# Mutating a nanobody against a bacterial ASCH domain-containing protein

The target was an ASCH domain-containing protein from bacteria: MPQFNFKKQFAPAVESGKKRQTIRAKRKDGRNPHVGDTLYLFVGLRTKGCRRLGEAICKEVHQITIDYTGINVDGEWLLTVAKNELARADGFNDYYEMKDFFRKEHGLPFEGLLYKW

The starting nanobody, numbered sequentially along the chain like the target: QVQLVESGGGLVQAGGSLRLSCAASERTSSIKGMGWFRQAPGKEREFVAAITLRTGRTDYADSVKGRFTISRDNNKNTISLQMNSLKPEDTAVYYCAASVLDPDSSRSRLTTHWGQGTQVTVSS

Co-folded model of the target and the binder:
Amino acid sequence: MPQFNFKKQFAPAVESGKKRQTIRAKRKDGRNPHVGDTLYLFVGLRTKGCRRLGEAICKEVHQITIDYTGINVDGEWLLTVAKNELARADGFNDYYEMKDFFRKEHGLPFEGLLYKW
Amino acid sequence: QVQLVESGGGLVQAGGSLRLSCAASERTSSIKGMGWFRQAPGKEREFVAAITLRTGRTDYADSVKGRFTISRDNNKNTISLQMNSLKPEDTAVYYCAASVLDPDSSRSRLTTHWGQGTQVTVSS
Repeated sequence: MPQFNFKKQFAPAVESGKKRQTIRAKRKDGRNPHVGDTLYLFVGLRTKGCRRLGEAICKEVHQITIDYTGINVDGEWLLTVAKNELARADGFNDYYEMKDFFRKEHGLPFEGLLYKW
Repeated sequence: QVQLVESGGGLVQAGGSLRLSCAASERTSSIKGMGWFRQAPGKEREFVAAITLRTGRTDYADSVKGRFTISRDNNKNTISLQMNSLKPEDTAVYYCAASVLDPDSSRSRLTTHWGQGTQVTVSS
């Protein structure tokens, strides 16, 4: 059962349906969610404050990298407008805020999967 | 394994032009996009321009828009960067990059491959 835990800052947008995507590192066991899977969305997972934000059917899964040079999705470096659009869809104000977040949380370069529902 | 070979760098006066080329040594089906990045002394490598090989779409850093043009050779895994109206600020090592997705791997991995770099020096 694919479960996605969100930081509190993203929970309102996920719950309202304004945020319908997430970027995650690949699982060590290789059992990443697929198109068609039900995604279970939480905030505070494994804490007393755990709350279910909802569930959704995974519509898209893409390969993604984020590094100091930009964003690459499925082998294509995103255009300037598209970088900002992806960042906003992911719950950030712009590309630079998203890059800084991933740098702090994971380090750059980051390689993983982009899920959309 | 993809190898990228850059050429066309050199010394040029401000206001001049140069054309860089980059050839990929292997099959095009694994390469999804190609582009140019640059690194000036003491700075991080930065994006310059890219082209999506399937569609031909291009993107440019704001600092080079209107002066630089990326293009691809119709029959080869070769891209070029035409650099016009060069400024001293454009002085850097220019690197060709290719984004490669290996579809034969059970854990398909998107990786970036880099060329050796070619020096561009713009004198004032």

The structures and binding changes described here were all predicted, and none was measured.

## The CDR loops around the target's G75 and E76

Round 1 changed the nanobody's G to S at position 33, S to G at position 99 and S to K at position 108. G33 had grazed the target's G75 and W77, while S99 lay against both and hydrogen-bonded to N72. S108 made a backbone hydrogen bond with the target's K26. The variant was a poorer predicted binder than the start. It had no reliable docked position, and the blame could not be divided.

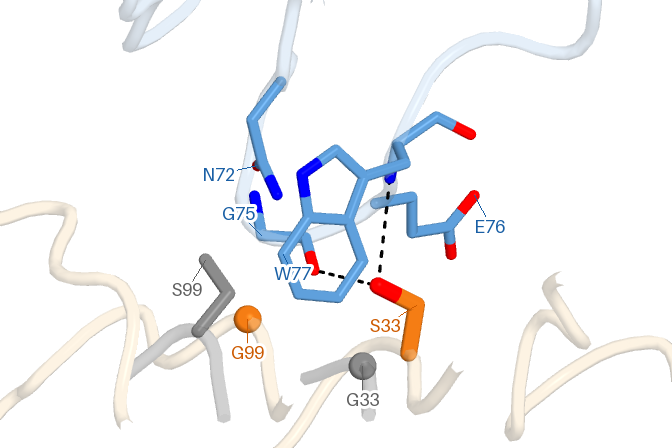
G to S at 33 and S to G at 99 near the target's N72, G75, E76 and W77, with old side chains gray, new ones orange and target residues blue. These views use one predicted model apiece and draw its polar contacts as dashes; the text follows the consensus of the predictions, so the two can differ.

Round 2 tried T to I at position 52 in CDR2, where the threonine rested on the target's E76. This came out behind in the prediction. Isoleucine is branched like threonine but larger and without a hydroxyl; with its placement uncertain, no contact explained the loss.

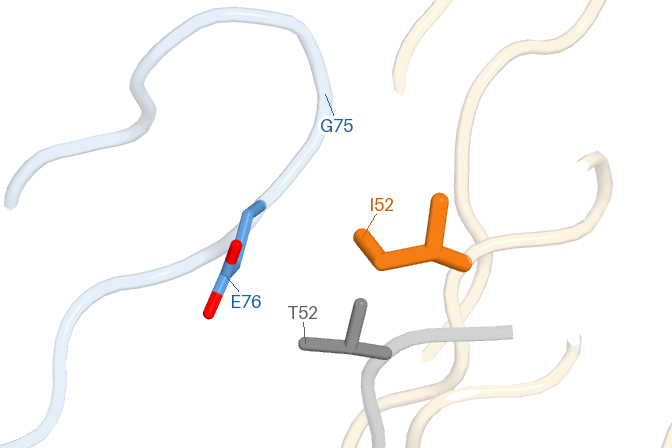
T to I at 52, beside the target's G75 and E76.

## CDR3 and the target's K26 to G30 stretch

In round 3 the mutation was R to Y at position 107, a CDR3 residue that only brushed the target's K28 and G30. The modelled interaction got weaker. No dependable complex emerged, and the arginine's faint contacts offered little explanation.

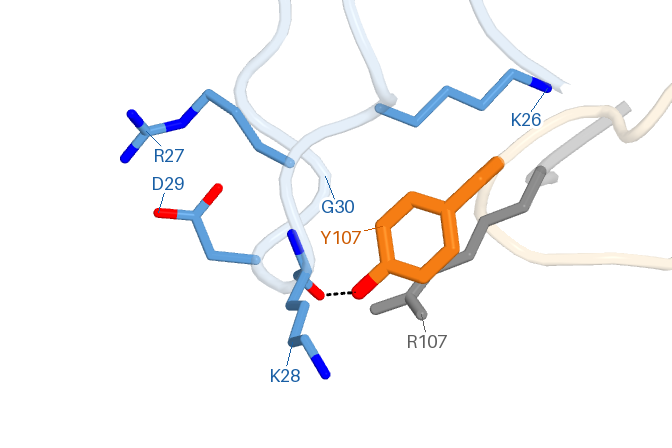
R to Y at 107, with the target's K26 through G30.

Round 4 combined K to V at position 32, T to D at position 52 and R to K at position 109. K32 had leaned on the target's G75 and T52 on E76, while R109 formed a salt bridge with the target's E111. The combination was inferior by the score and could not be docked with confidence. An aspartate beside E76 might have brought charge repulsion, though that was never tested alone.

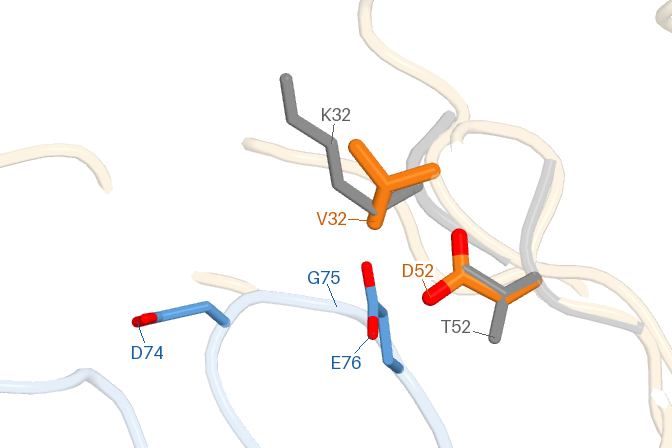
T to D at 52 and K to V at 32, overlaid on the earlier pose near the target's D74, G75 and E76.

Round 5 took S to K at position 108 by itself, at the backbone hydrogen bond to the target's K26. It was a poorer predicted binder, with no settled pose. Lysine can make the same backbone bond, so that contact did not account for the result. The starting sequence remained the working design.

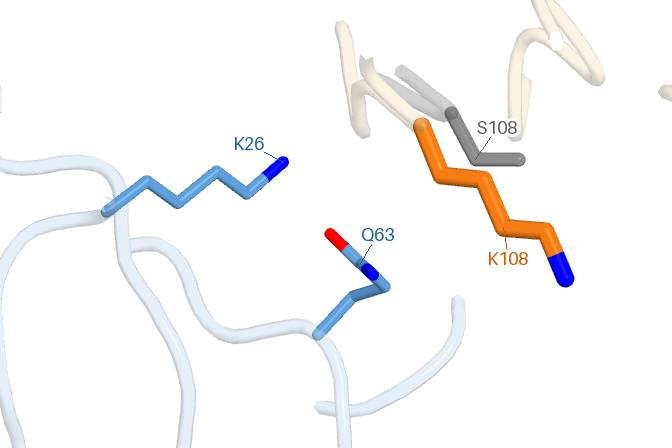
S to K at 108, near the target's K26 and Q63.

## Around the target's W77

Round 6 brought together G to S at position 33, S to K at position 108 and T to I at position 112. G33 had skimmed the target's G75 and W77, S108 bonded to K26 through the backbone, and T112 scarcely reached W77. The variant came out far ahead in the prediction and became the working design.

S33 now hydrogen-bonded to the backbone of the target's G75, K108 kept the bond to K26, and I112 packed against N72 and W77. The nanobody's S99 traded its bond to N72 for one to the G75 backbone, L101 reached D74, and T52 eased off E76. A larger hydrophobic side chain against the tryptophan ring was a plausible source of the gain, but position 112 was not tested alone.

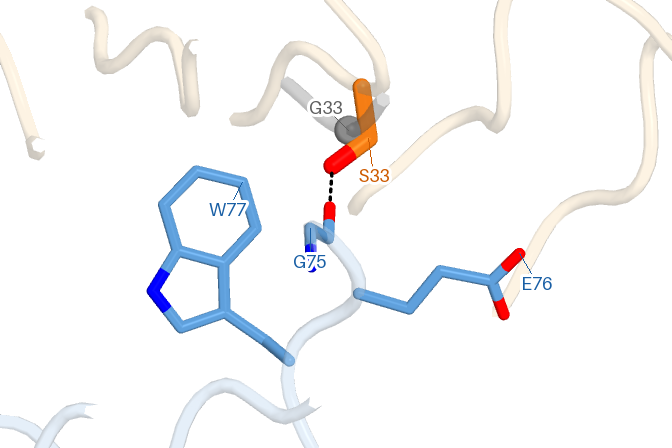
G to S at 33, beside the target's G75, E76 and W77.

Round 7 applied T to I at position 52 to this new background, where the threonine only grazed the target's E76. The modelled interaction became far weaker. The pose was unreliable, and so slight an original contact could not explain the drop.

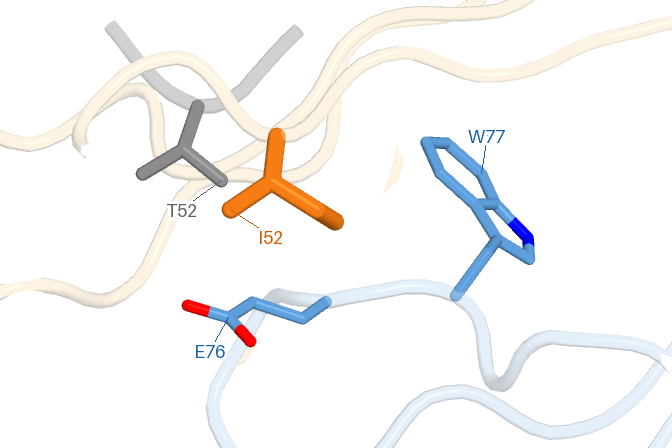
T to I at 52, near the target's E76 and W77.

Round 8 made a single mutation, S to G at position 99. That CDR3 serine had pressed on the target's G75 and W77 and hydrogen-bonded to the G75 backbone. The result was superior by the score and took over as the working design. G99 only brushed the target's N72, G75 and W77, but the nanobody's S33 gained contact with E76 and its framework E44 with Y68. Removing the side chain may have let the neighbors settle closer, a benefit that round 1 had not shown in different company.

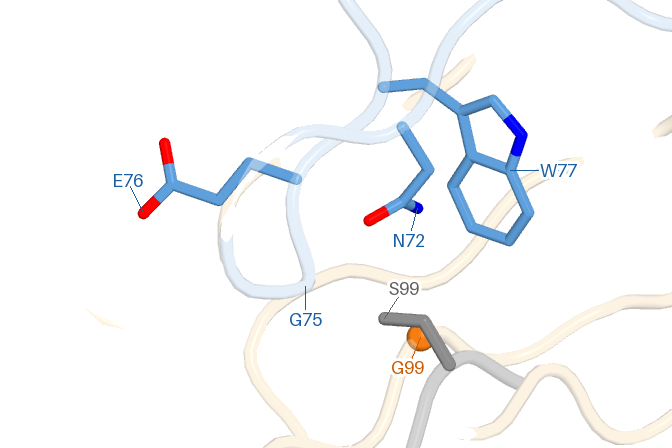
S to G at 99, with the target's N72, G75, E76 and W77.

Round 9 put in G to D at position 35, where the nanobody's glycine lightly touched the target's W77. It came out far behind in the prediction, without a trustworthy pose. There was probably little room beside the tryptophan for a side chain, least of all a charged one that would have to shed water.

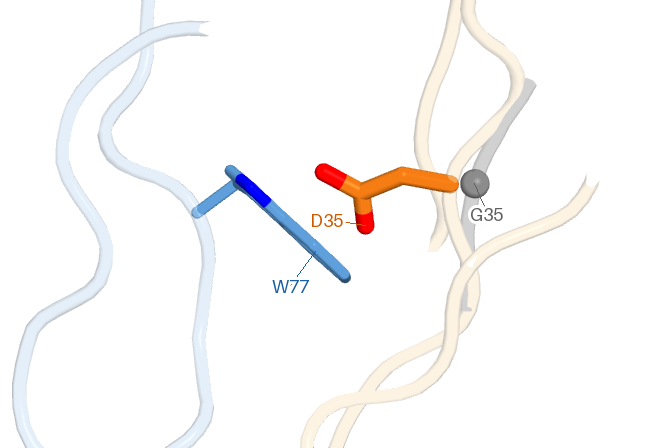
G to D at 35, overlaid on the earlier pose next to the target's W77.

Round 10 changed S to G at position 33, L to P at position 101 and I to L at position 112. S33 had hydrogen-bonded to the target's G75 through both backbone and side chain, and touched E76 and W77. L101 lay on the target's Q63 and D74, and I112 on N72 and W77. This was a much poorer predicted binder that could not be placed reliably. Proline may have bent CDR3, or leucine may have fitted W77 less well.

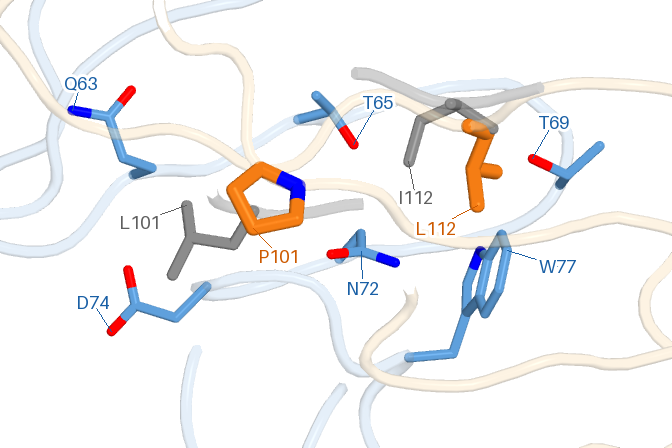
I to L at 112 and L to P at 101, overlaid on the earlier pose with the target's Q63, N72, D74 and W77.

## The target's Q63 strand and T80 helix

Round 11 tested D to I at position 59, L to Y at position 101 and R to K at position 107. D59 had rested on the target's L79 and hydrogen-bonded to T80, including its backbone. L101 covered the target's Q63 and D74, and R107 grazed G30. The variant was far inferior by the score, and its docking was uncertain. Isoleucine's side chain cannot hydrogen-bond to T80, which made it a suspect.

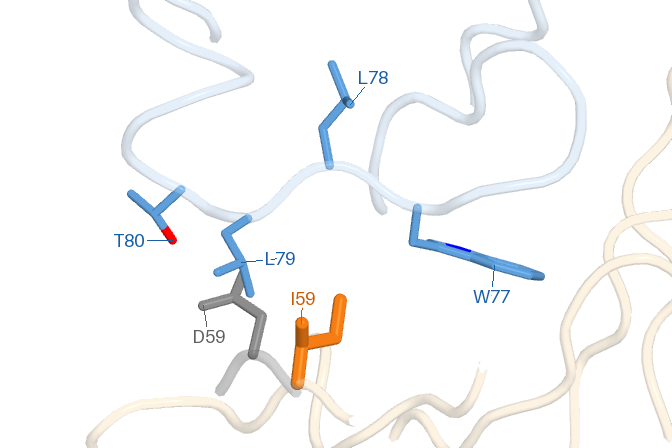
D to I at 59, with the target's W77, L78, L79 and T80.

Round 12 introduced S to A at position 33, R to I at position 57 and L to D at position 101. S33 had bonded to the target's G75 and lain against E76 and W77, R57 brushed E76 and L79, and L101 sat on Q63 and D74. The modelled interaction got much weaker, leaving no credible pose. One possible cause was the new aspartate facing the target's acidic D74.

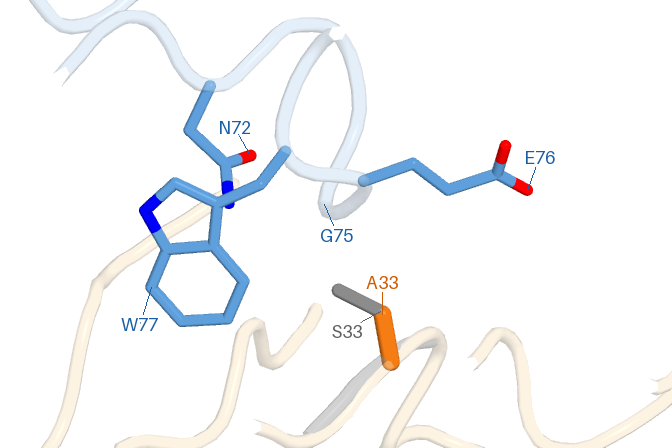
S to A at 33, overlaid on the earlier pose by the target's N72, G75, E76 and W77.

Round 13 turned to L to S at position 110, a CDR3 leucine spread across the target's Q63, I64, T65 and N72. The variant came out behind in the prediction. S110 kept only Q63 of those partners and added a hydrogen bond to the target's G75 backbone. The nanobody's K32 also gained contact with E76, and S33 a bond to the W77 backbone. These additions apparently did not repay the loss of leucine's broad packing.

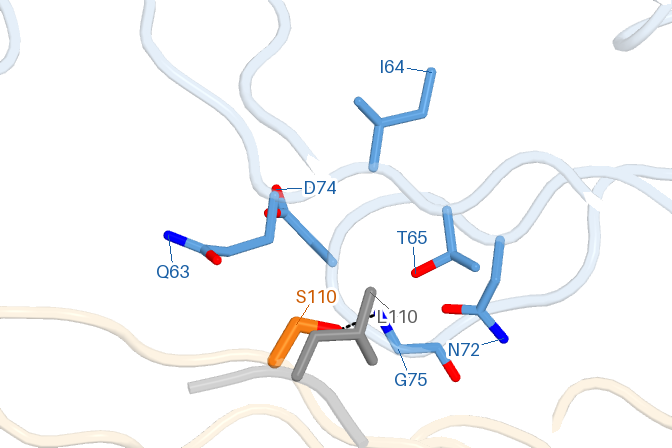
L to S at 110, with the target's Q63, I64, T65, N72 and G75.

Round 14 isolated L to Y at position 101, over the target's Q63 and D74. It was a poorer predicted binder. Tyrosine touched the same residues, so the contacts gave no clear reason, though leucine's shape may simply have fitted better.

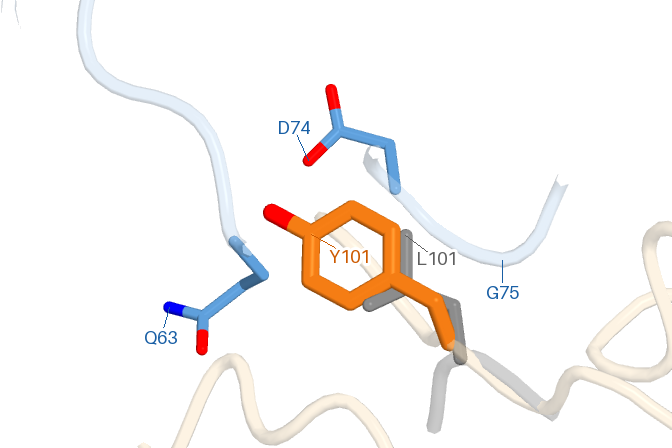
L to Y at 101, beside the target's Q63, D74 and G75.

Round 15 grouped K to G at position 32, G to A at position 35 and L to N at position 101. K32 had leaned on the target's G75, G35 skimmed W77, and L101 lay on Q63 and D74. The group was far inferior by the score and yielded no convincing complex. Lost packing at 32 or 101, or crowding at 35, could each have contributed.

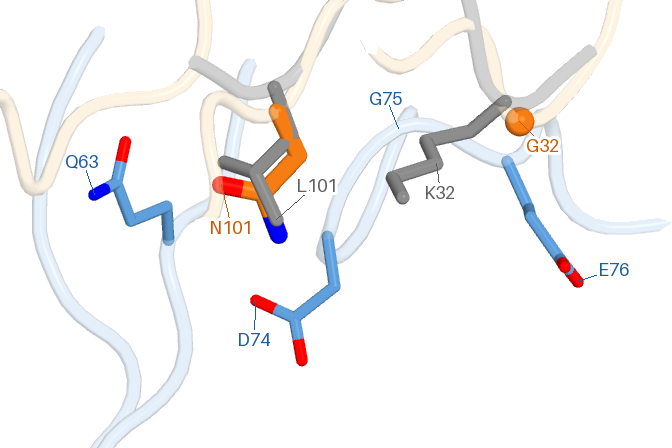
L to N at 101 and K to G at 32, near the target's Q63, D74, G75 and E76.

Round 16 placed aromatic rings in CDR3: A to F at position 98, R to F at position 107 and L to Y at position 110. A98 and R107 had just reached the target's W77 and G30 respectively, while L110 spanned Q63, I64, T65 and N72. The modelled interaction weakened sharply. No firm pose was found, perhaps because the added bulk did not fit.

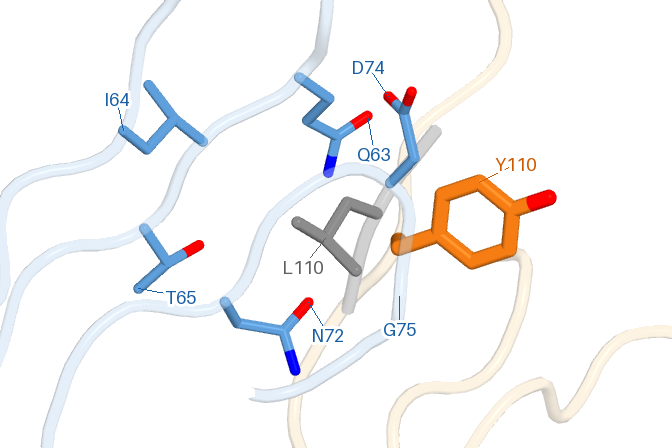
L to Y at 110, with the target's Q63, I64, T65 and N72.

## CDR1 and CDR2 along the target's G75 to T80

Round 17 made S to A at position 33, G to A at position 35 and D to N at position 59. S33 had bonded to the target's G75 and touched E76 and W77, G35 grazed W77, and D59 met L79 and bonded to T80. The variant fell far behind in the prediction, with its position unresolved. Crowding at 35 or the lost charge at 59 might have mattered, but neither was isolated.

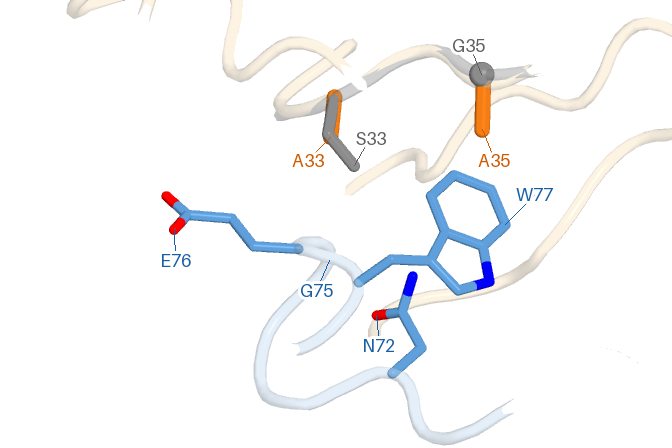
S to A at 33 and G to A at 35, overlaid on the earlier pose with the target's N72, G75, E76 and W77.

Round 18 joined S to G at position 33, T to I at position 52 and P to Y at position 103. S33 still had its bonds to the target's G75 and its packing on E76 and W77. T52 rested on E76, and P103 had no lasting contact with the target. This was a better predicted binder and became the working design.

G33 kept the backbone-to-backbone bond with the target's G75, I52 reached L79 as well as E76, and Y103 made no consistent contact. Isoleucine against leucine is a natural hydrophobic pairing, yet this mutation had lost twice on its own. Its value therefore seemed to depend on the surrounding sequence, and none of the three could claim the gain.

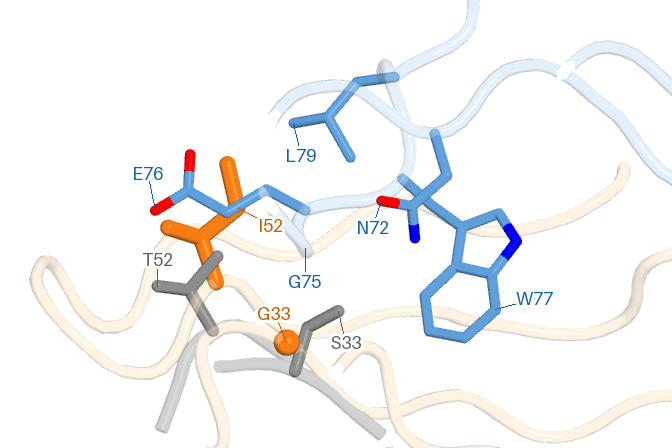
S to G at 33 and T to I at 52, with the target's G75, E76, W77 and L79.

## The interface as a whole

The round 18 design was the best overall, a far better predicted binder than the start, with a confidently modelled interface. It carried I52, G99, Y103, K108 and I112, with position 33 back to glycine.

Its sequence was: QVQLVESGGGLVQAGGSLRLSCAASERTSSIKGMGWFRQAPGKEREFVAAIILRTGRTDYADSVKGRFTISRDNNKNTISLQMNSLKPEDTAVYYCAAGVLDYDSSRKRLTIHWGQGTQVTVSS

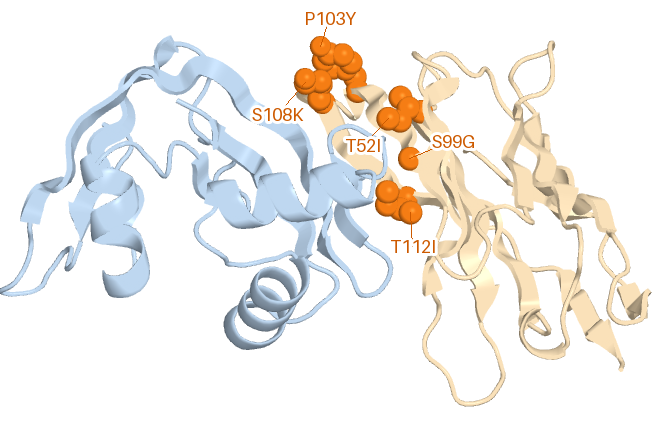
The whole final complex, with the target pale blue, the nanobody pale orange and side chains that differ from the start as orange spheres.

The predictions favor hydrophobic cover for the target's W77, supplied by the nanobody's F37, A97 and I112, with glycine nearby at 35 and, in this background, 99. They favor leucine at 110 across the target's Q63 to T65 and N72, and at 101 over Q63 and D74. The nanobody's position 33 offered its backbone to G75 as either glycine or serine, with K32 packed alongside.

In the final model, the nanobody's D59 hydrogen-bonded to the target's T80, R54 formed a salt bridge with E76, and I52 lay on E76 and L79. Framework residues E44 and R45 met the target's Y68 and T69. Keeping D59 looks prudent, although it was only replaced alongside other mutations.

The predictions argue against aspartate at 35, serine at 110 and tyrosine at 101, and against trading broad packing for extra hydrogen bonds. They favor I52 and K108 only in combination with other mutations, since each lost when tried alone.